Target: YceI family protein

Target sequence: MRFTSNVKVTGMKASKGQMENGTSFDSTKAYTETPLDDSKGTAKGFAVAEFTLGTSAEFDKYKHLPFPFEAAADLELVTNGKTQKTVMHSLKPVEMSRPAKAG

Starting minibinder sequence: SLNIYNMNNPRDRQPVLLFFVQQGISYDEAGDLDGFIRFLEDPARRYPSVARYARSAARVARRERSFRATLEELIRLFSQ

Computed backbone of the complex, before any changes:
Amino acid sequence: MRFTSNVKVTGMKASKGQMENGTSFDSTKAYTETPLDDSKGTAKGFAVAEFTLGTSAEFDKYKHLPFPFEAAADLELVTNGKTQKTVMHSLKPVEMSRPAKAG
Amino acid sequence: SLNIYNMNNPRDRQPVLLFFVQQGISYDEAGDLDGFIRFLEDPARRYPSVARYARSAARVARRERSFRATLEELIRLFSQ
């Protein structure tokens, strides 16, 4: 099931290669800032959520942006038959004003 | 913390949806559906604009006993 969210992208990493058994890997990972659930008084602040965002070539689209940046994420809730996970299909940087504030 | 979002602002509903989905995934990894139901039903939540959506998802969770059905209901409700 597809949905969208604005996210703060704190990092990205491209990985490409081949394992000794001949298995290939080719991915870009996006790291987004996610608030912790502090409603129980047992957590505070933020964690990082990791999403796979296409192949290693995808990183080239973003590597020149200043990190962190705000983006609209297109996401999907998927299952492996036991647990749920979120897949990222696209990431569209919000063009304005990352430095629009003196901070 | 959701206190960084204005829950009465429609533009802030998407980050709140993602937060609820990611919490549900965390409870699912722990196998704790009842914990997720309590998270959704907490009346001390200061999110009146989304509270009825969270309660509706909790009713689905009680009826279906399914993380997936619950998360799908959240996505459906927040996407309206």
């Amino acid at each position: 099931m597809r949905f969208t969210s604005n996210v703060k992208v704190t990092g990205m990493k491209a990985s490409k290669g081949q394992m000794e058994n001949g298995t290939s890997f080719d991915s870009t990972k996006a790291y987004t800032e996610t608030p912790l659930d502090d409603s129980k008084g047992t957590a505070k602040g933020f964690a990082v959520a990791e999403f796979t965002l296409g192949t290693s070539a995808e990183f080239d689209k973003y590597k020149h942006l200043p990190f962190p940046f705000e983006a609209a994420a297109d996401l999907e809730l998927v299952t492996n038959g036991k647990t749920q996970k979120t897949v990222m299909h696209s990431l569209k940087p919000v063009e304005m004003s990352r430095p629009a504030k003196a901070g | 913390s959701l206190n960084i979002y204005n829950m009465n602002n429609p533009r802030d509903r998407q980050p709140v949806l993602l937060f609820f989905v990611q919490q549900g995934i965390s409870y699912d990894e722990a196998g704790d559906l009842d914990g997720f139901i309590r998270f959704l039903e907490d009346p001390a939540r200061r999110y009146p604009s989304v509270a009825r959506y969270a309660r509706s998802a909790a009713r689905v969770a009680r009826r279906e006993r399914s993380f997936r059905a619950t998360l799908e209901e959240l996505i459906r409700l927040f996407s309206q």

All structures and outcomes described here were predicted by computation, and none was measured.

The first mutant combined Glu72Gln and Ile75Arg in the binder's helix 4, and the calculation strongly disfavored it. Glu72 had rested against target Met1, and Ile75 against target Met1, Phe3 and Leu77. The mutant could not be placed reliably on the target. Forcing a charged arginine into that hydrophobic patch was a plausible cause, though the two mutations were not separated. The starting design remained the baseline.

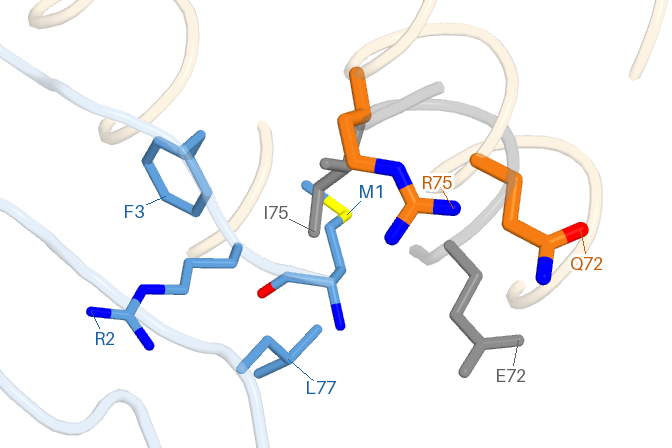
Ile75Arg and Glu72Gln, with old side chains in gray, new ones in orange, and target Met1, Arg2, Phe3 and Leu77 in blue. Here and below, any dashes link polar atoms that lie close in one sampled model; only those that persist from model to model count as bonds in the text.

With Pro15Ile in helix 1 and Pro43Lys in helix 2, predicted affinity increased. Position 15 only grazed target Ser5 and Asn6, before and after. Pro43 had made no lasting contact, whereas Lys43 formed a salt bridge with target Asp37 and a hydrogen bond to Ser39. Binder Gln14 also traded its hydrogen bond to target Thr4 for one to the Asn6 backbone. A positive charge beside the target's acidic loop may have helped, as may removing prolines from helices. Both mutations entered the baseline.

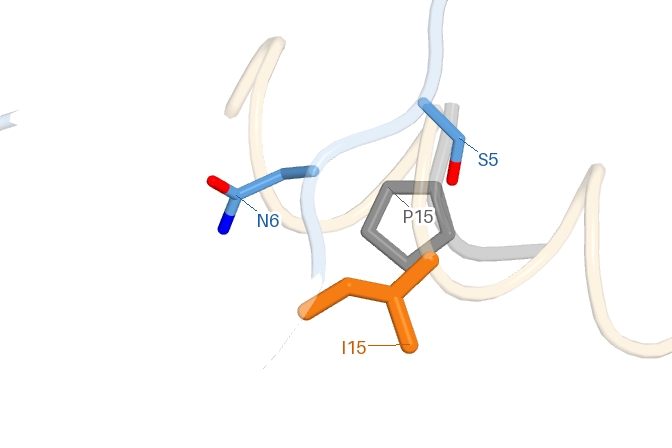
Pro15Ile beside target Ser5 and Asn6.

Ile15Ala with Arg68Leu left predicted affinity essentially unchanged, and neither was kept. Alanine brushed the target as lightly as isoleucine had. In helix 4, Arg68 had lain against target Leu77 and Gln84, hydrogen bonding to Gln84 and the Leu77 backbone. Leucine lost the bond to Leu77 but kept the packing, added target Thr79 and bonded to Gln84 through its own backbone. Nonpolar contact apparently could stand in for arginine's charged tip.

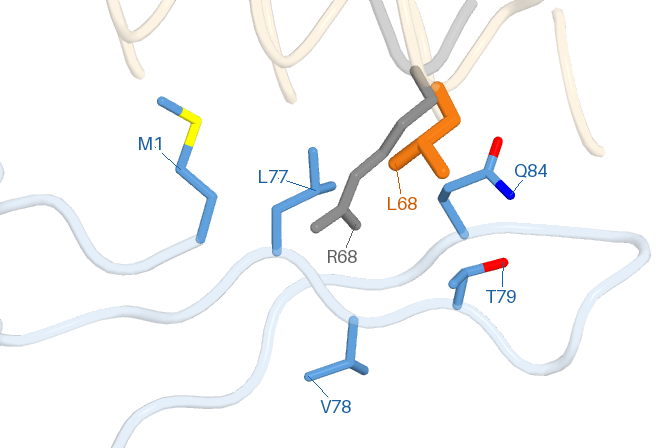
Arg68Leu near target Leu77, Thr79 and Gln84.

The helix 1 pair Gln14Met and Leu18Ile was disfavored. Met14 still touched target Ser5 but gave up glutamine's hydrogen bonds and its packing with Thr4 and Asn6. Leu18 had nestled against target Phe3, Ser5 and Leu75, while Ile18 made only glancing contacts, and binder Val21 came away from target Phe3. Either the lost polar contacts or a poorer fit of the β-branched isoleucine could have been responsible.

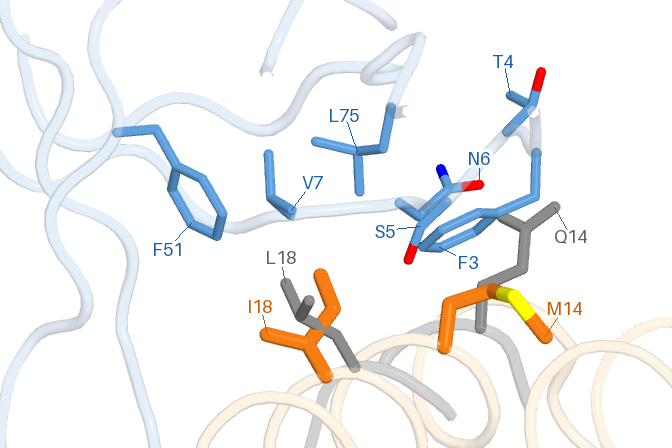
Leu18Ile and Gln14Met with target Phe3, Thr4, Ser5, Asn6, Phe51 and Leu75.

Arg46Gln in helix 2 and Leu71Ile in helix 4 decreased predicted affinity. Position 46 stayed against target Ser39, and position 71 against target Leu77 and Gln84, so their own contacts explained little. Binder Arg68 did lose its packing with target Leu77, which suggested that altered branching at 71 might disturb a neighbor. Removing a positive charge near the acidic loop was another possible cost.

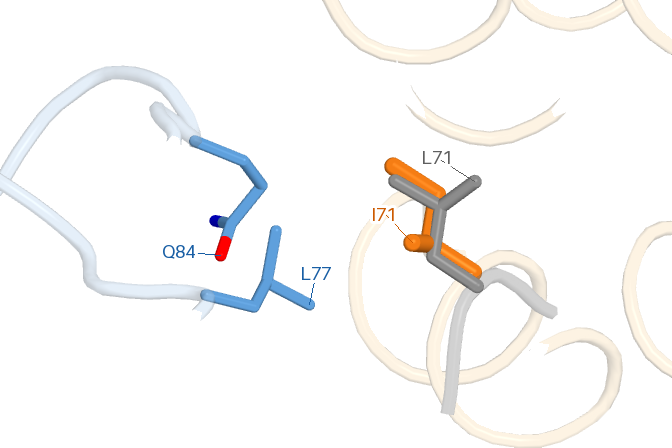
Leu71Ile next to target Leu77 and Gln84.

A mutant carrying Arg68Ser and Glu72Met was disfavored by the calculation. Serine retained contact with target Gln84 but lost arginine's hydrogen bonds and its reach to Leu77. Met72 lay against target Met1, as glutamate had. Elsewhere, binder Ser1 lost its backbone hydrogen bond to target Asp38, and binder Asp28 parted from target Thr83. Unlike leucine, serine was probably too small to make up for arginine through packing.

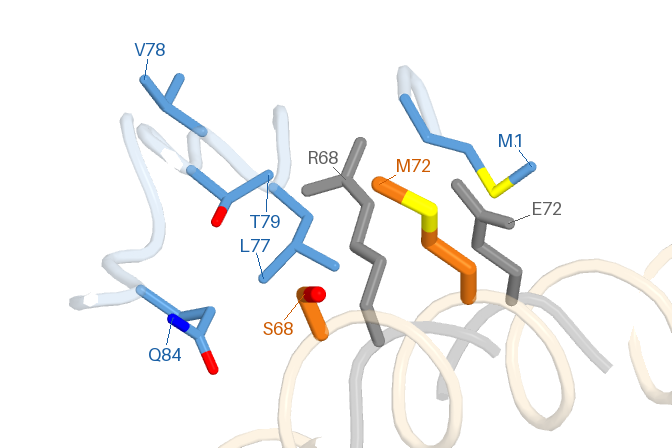
Arg68Ser and Glu72Met with target Met1, Leu77 and Gln84.

Val50Ala and Ala57Gly, both in helix 3, were favored and became part of the baseline. Neither position held a consistent contact with the target before or after, so the interface offered no explanation. The smaller residues might have changed how the binder's helices settled together, but that remained conjecture.

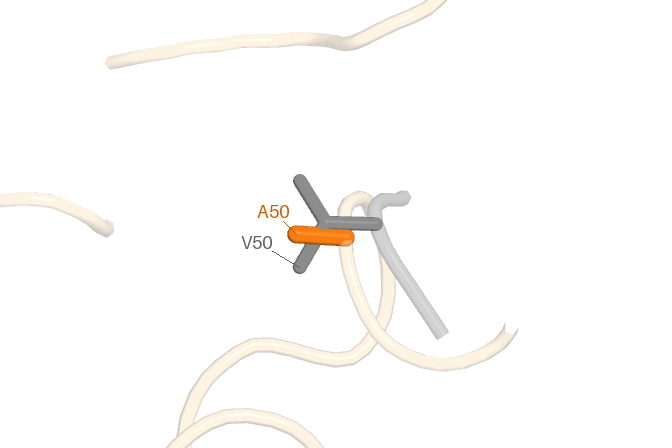
Val50Ala, with no target residue near enough to be drawn.

When Asn8Arg in the binder's opening loop was paired with Val16Ala in helix 1, predicted affinity decreased. Neither site engaged the target in either form. However, binder Gln14 lost its contact with target Thr4 and its hydrogen bond to the Asn6 backbone, and binder Leu18 left target Phe51, although binder Phe39 gained contact with target Asp37. The effect seemed indirect, perhaps through the seating of helix 1.

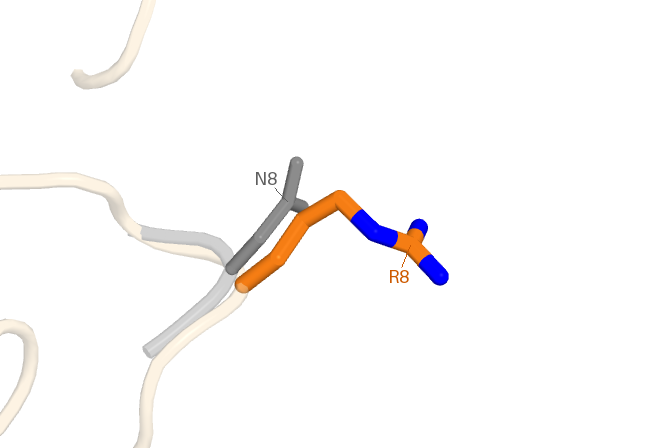
Asn8Arg, with no target residue within drawing range.

Arg68Thr with Glu72Asp produced a large decrease in predicted affinity. Threonine kept a hydrogen bond to target Gln84 but lost the packing against Leu77 and Gln84 and the bond to the Leu77 backbone. Asp72 still met target Met1. In helix 1, Gln22 lost target Phe51, and Ile25 exchanged target Thr86 for Leu77. As with serine, a short polar residue at 68 appeared to cover this strand poorly, though shortening residue 72 may have contributed.

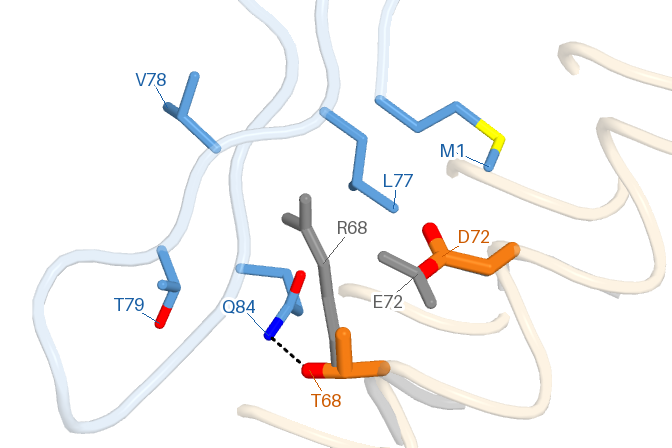
Arg68Thr and Glu72Asp near target Met1, Leu77 and Gln84.

Ser1Arg and Leu71Tyr together were strongly disfavored. The backbone hydrogen bond from binder Ser1 to target Asp38 disappeared, and arginine merely skimmed target Pro35, Gly45 and Phe46. Tyr71 kept target Leu77 but touched Met1 in place of Gln84, while binder Gln22, Ile25 and Asp28 rearranged their contacts. The ring may have been too bulky for leucine's place, but its effect could not be separated from the change at the N-terminus.

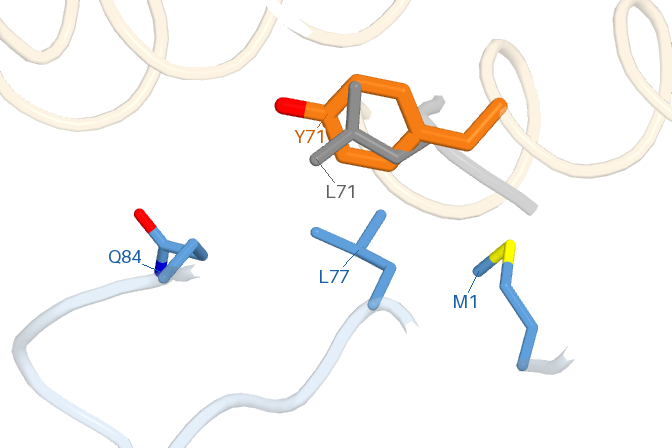
Leu71Tyr with target Met1, Leu77 and Gln84.

For Leu17Phe and Glu29Gln in helix 1, predicted affinity fell sharply. Phe17 leaned on target Phe3, as leucine had, and Gln29 picked up only a faint contact with target Thr83. Binder Val21, however, lost target Phe3, and binder Gln14 lost target Thr4. Aromatic rings often pair well, but here the larger side chain may have held its neighbors off the strand.

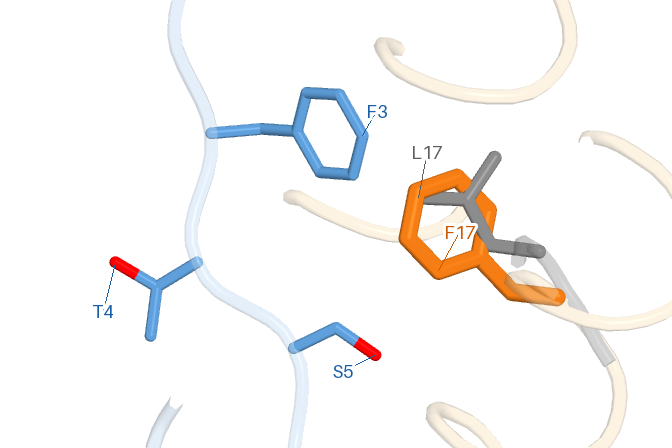
Leu17Phe beside target Phe3, Thr4 and Ser5.

Arg11Lys and Asp28Ala, toward opposite ends of helix 1, were disfavored. Lysine preserved the contact with target Asn6 and the salt bridge to Glu70, and also packed against Glu70. Alanine lost aspartate's contact with target Thr83 and its hydrogen bond to the Gln84 backbone. Binder Arg68 also lost its bond to the target Leu77 backbone. These losses made Asp28Ala the likelier cause.

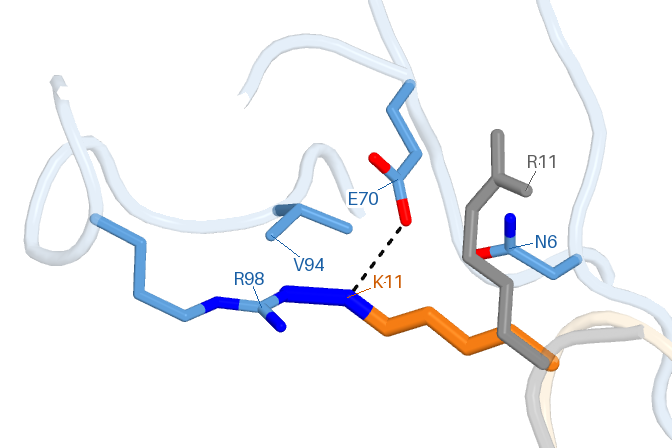
Arg11Lys with target Asn6, Glu70, Val94 and Arg98.

Combining Arg11Lys with Gln14Ser increased predicted affinity, and this mutant became the baseline. Lys11 maintained arginine's contacts with target Asn6 and Glu70. Ser14 covered less of the strand than glutamine but kept the hydrogen bonds to target Ser5 and Asn6. Binder Ser1 gained a hydrogen bond to target Asp38, and binder Tyr5 settled against target Pro35. A compact polar residue may have satisfied the strand while letting the binder sit more comfortably, although neither mutation was tested alone.

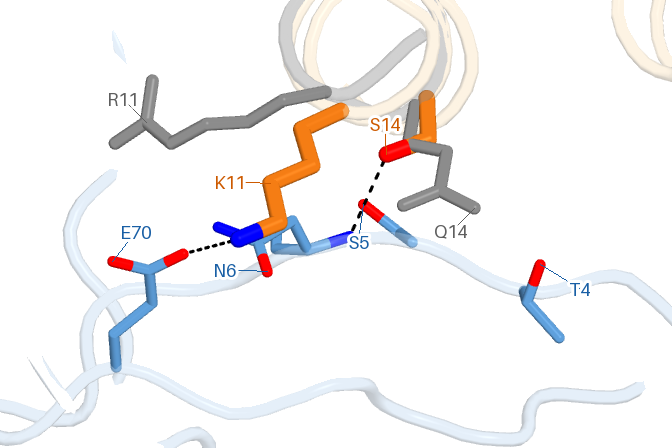
Gln14Ser and Arg11Lys with target Thr4, Ser5, Asn6 and Glu70.

Ser14Gln and Lys43Pro restored two starting residues, and the calculation disfavored the pair. Glutamine regained target Thr4 and kept the hydrogen bonds, but proline lost the salt bridge to target Asp37 and the bond to Ser39. Binder Asp42 also lost its bond to target Ser39, and binder Tyr5 left target Pro35. This agreed with the earlier gains from mutants containing Lys43 and Ser14, without showing which mattered more.

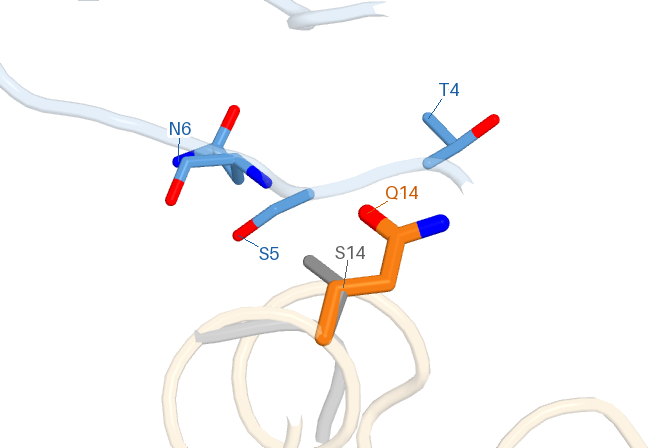
Ser14Gln alongside target Thr4, Ser5 and Asn6.

Leu17Trp with Leu71Trp greatly decreased predicted affinity. Trp17 remained on target Phe3, while Trp71, like tyrosine before it, contacted target Met1 and Leu77 and abandoned Gln84. The whole binder shifted, and despite some new contacts, Ser14 lost its backbone hydrogen bond to target Ser5. The large rings probably did not fit the spaces the leucines had occupied.

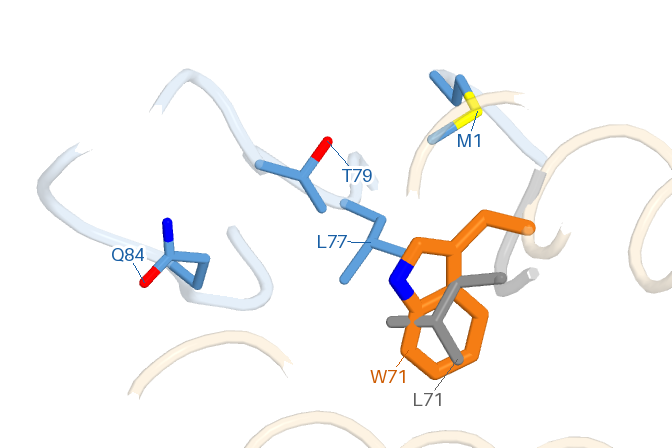
Leu71Trp near target Met1, Leu77, Thr79 and Gln84.

Phe19Leu in helix 1 and Glu72Phe in helix 4 were heavily disfavored. Phe19 had lain against target Pro35 and Asp37, whereas leucine scarcely reached Thr34 and Pro35. Nearby, binder Tyr5 lost target Pro35, and binder Lys43 lost its bond to target Ser39. Phe72 touched target Leu77 as well as Met1, but binder Arg68 lost its bond to the Leu77 backbone. The mutant may have removed a ring where one was useful and added one where it crowded a neighbor.

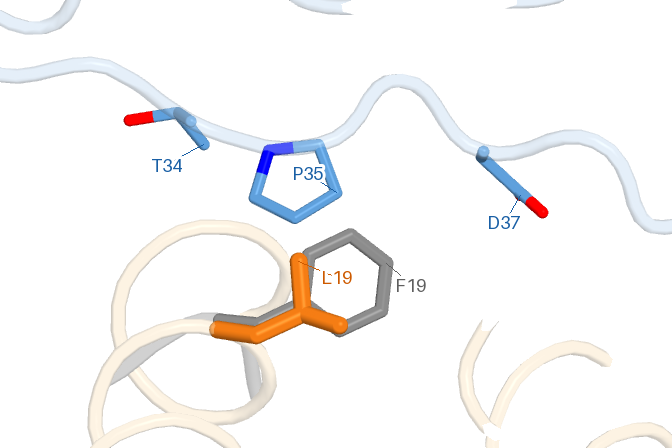
Phe19Leu beside target Thr34, Pro35 and Asp37.

With Val21Gln and Arg68Met, predicted affinity dropped steeply. Val21 had packed against target Phe3, and Arg68 against target Leu77 and Gln84, but the mutant yielded no dependable binding geometry to compare. Since nonpolar leucine had been tolerated at 68, suspicion fell more on placing a polar glutamine against target Phe3, although methionine could not be cleared.

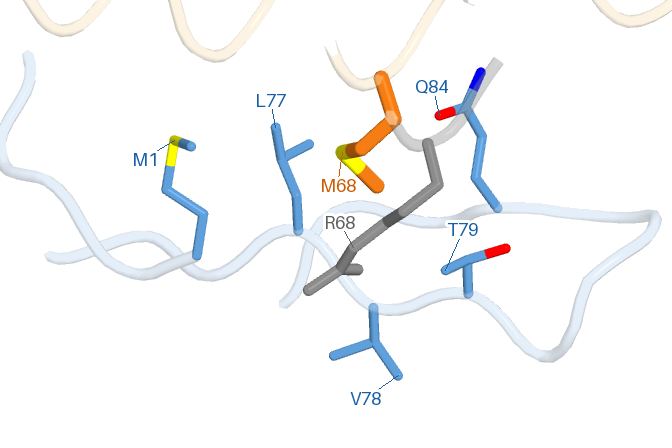
Arg68Met with target Leu77, Thr79 and Gln84.

The best design carried Arg11Lys, Gln14Ser, Pro15Ile, Pro43Lys, Val50Ala and Ala57Gly. The calculation strongly favored it over the start and modelled its interface with confidence.

Final minibinder sequence: SLNIYNMNNPKDRSIVLLFFVQQGISYDEAGDLDGFIRFLEDKARRYPSAARYARSGARVARRERSFRATLEELIRLFSQ

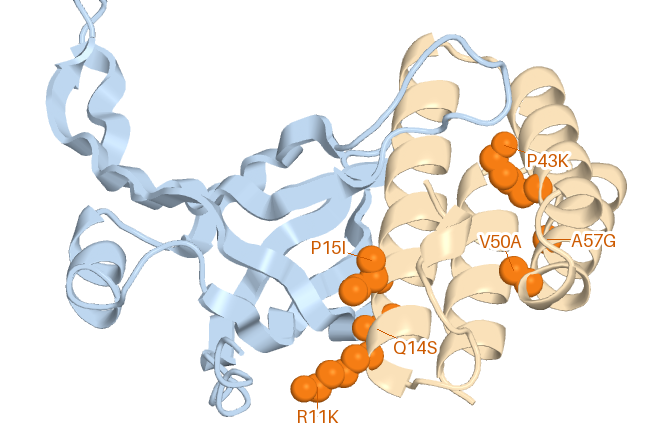
The final complex, with the target in pale blue, the binder in pale orange and side chains that differ from the start as orange spheres.

The predictions favored a binder that covered the target's hydrophobic strand residues Met1, Phe3, Phe51, Leu75 and Leu77 with moderately sized aliphatic side chains: Leu17, Leu18, Val21, Leu71 and Ile75. Around that core, they favored a positive residue at 11 facing target Glu70, a small hydrogen-bonding residue at 14 beside target Ser5 and Asn6, phenylalanine at 19 against target Pro35, and lysine at 43 facing target Asp37 and Ser39. Binder Gln22, Ile25 and Asp28 held the target's Thr83 to Thr86 stretch through packing and hydrogen bonds. Position 68 did best with arginine or leucine, both of which packed against target Leu77 and Gln84.

Disfavored mutants included those with aromatic rings at 17 or 71, isoleucine at 18 or 71, polar or charged residues at 21 or 75, short polar residues at 68, alanine at 28, or any tested replacement of Glu72. Because mutations always came in pairs, these preferences for individual positions remained inferences from the predictions.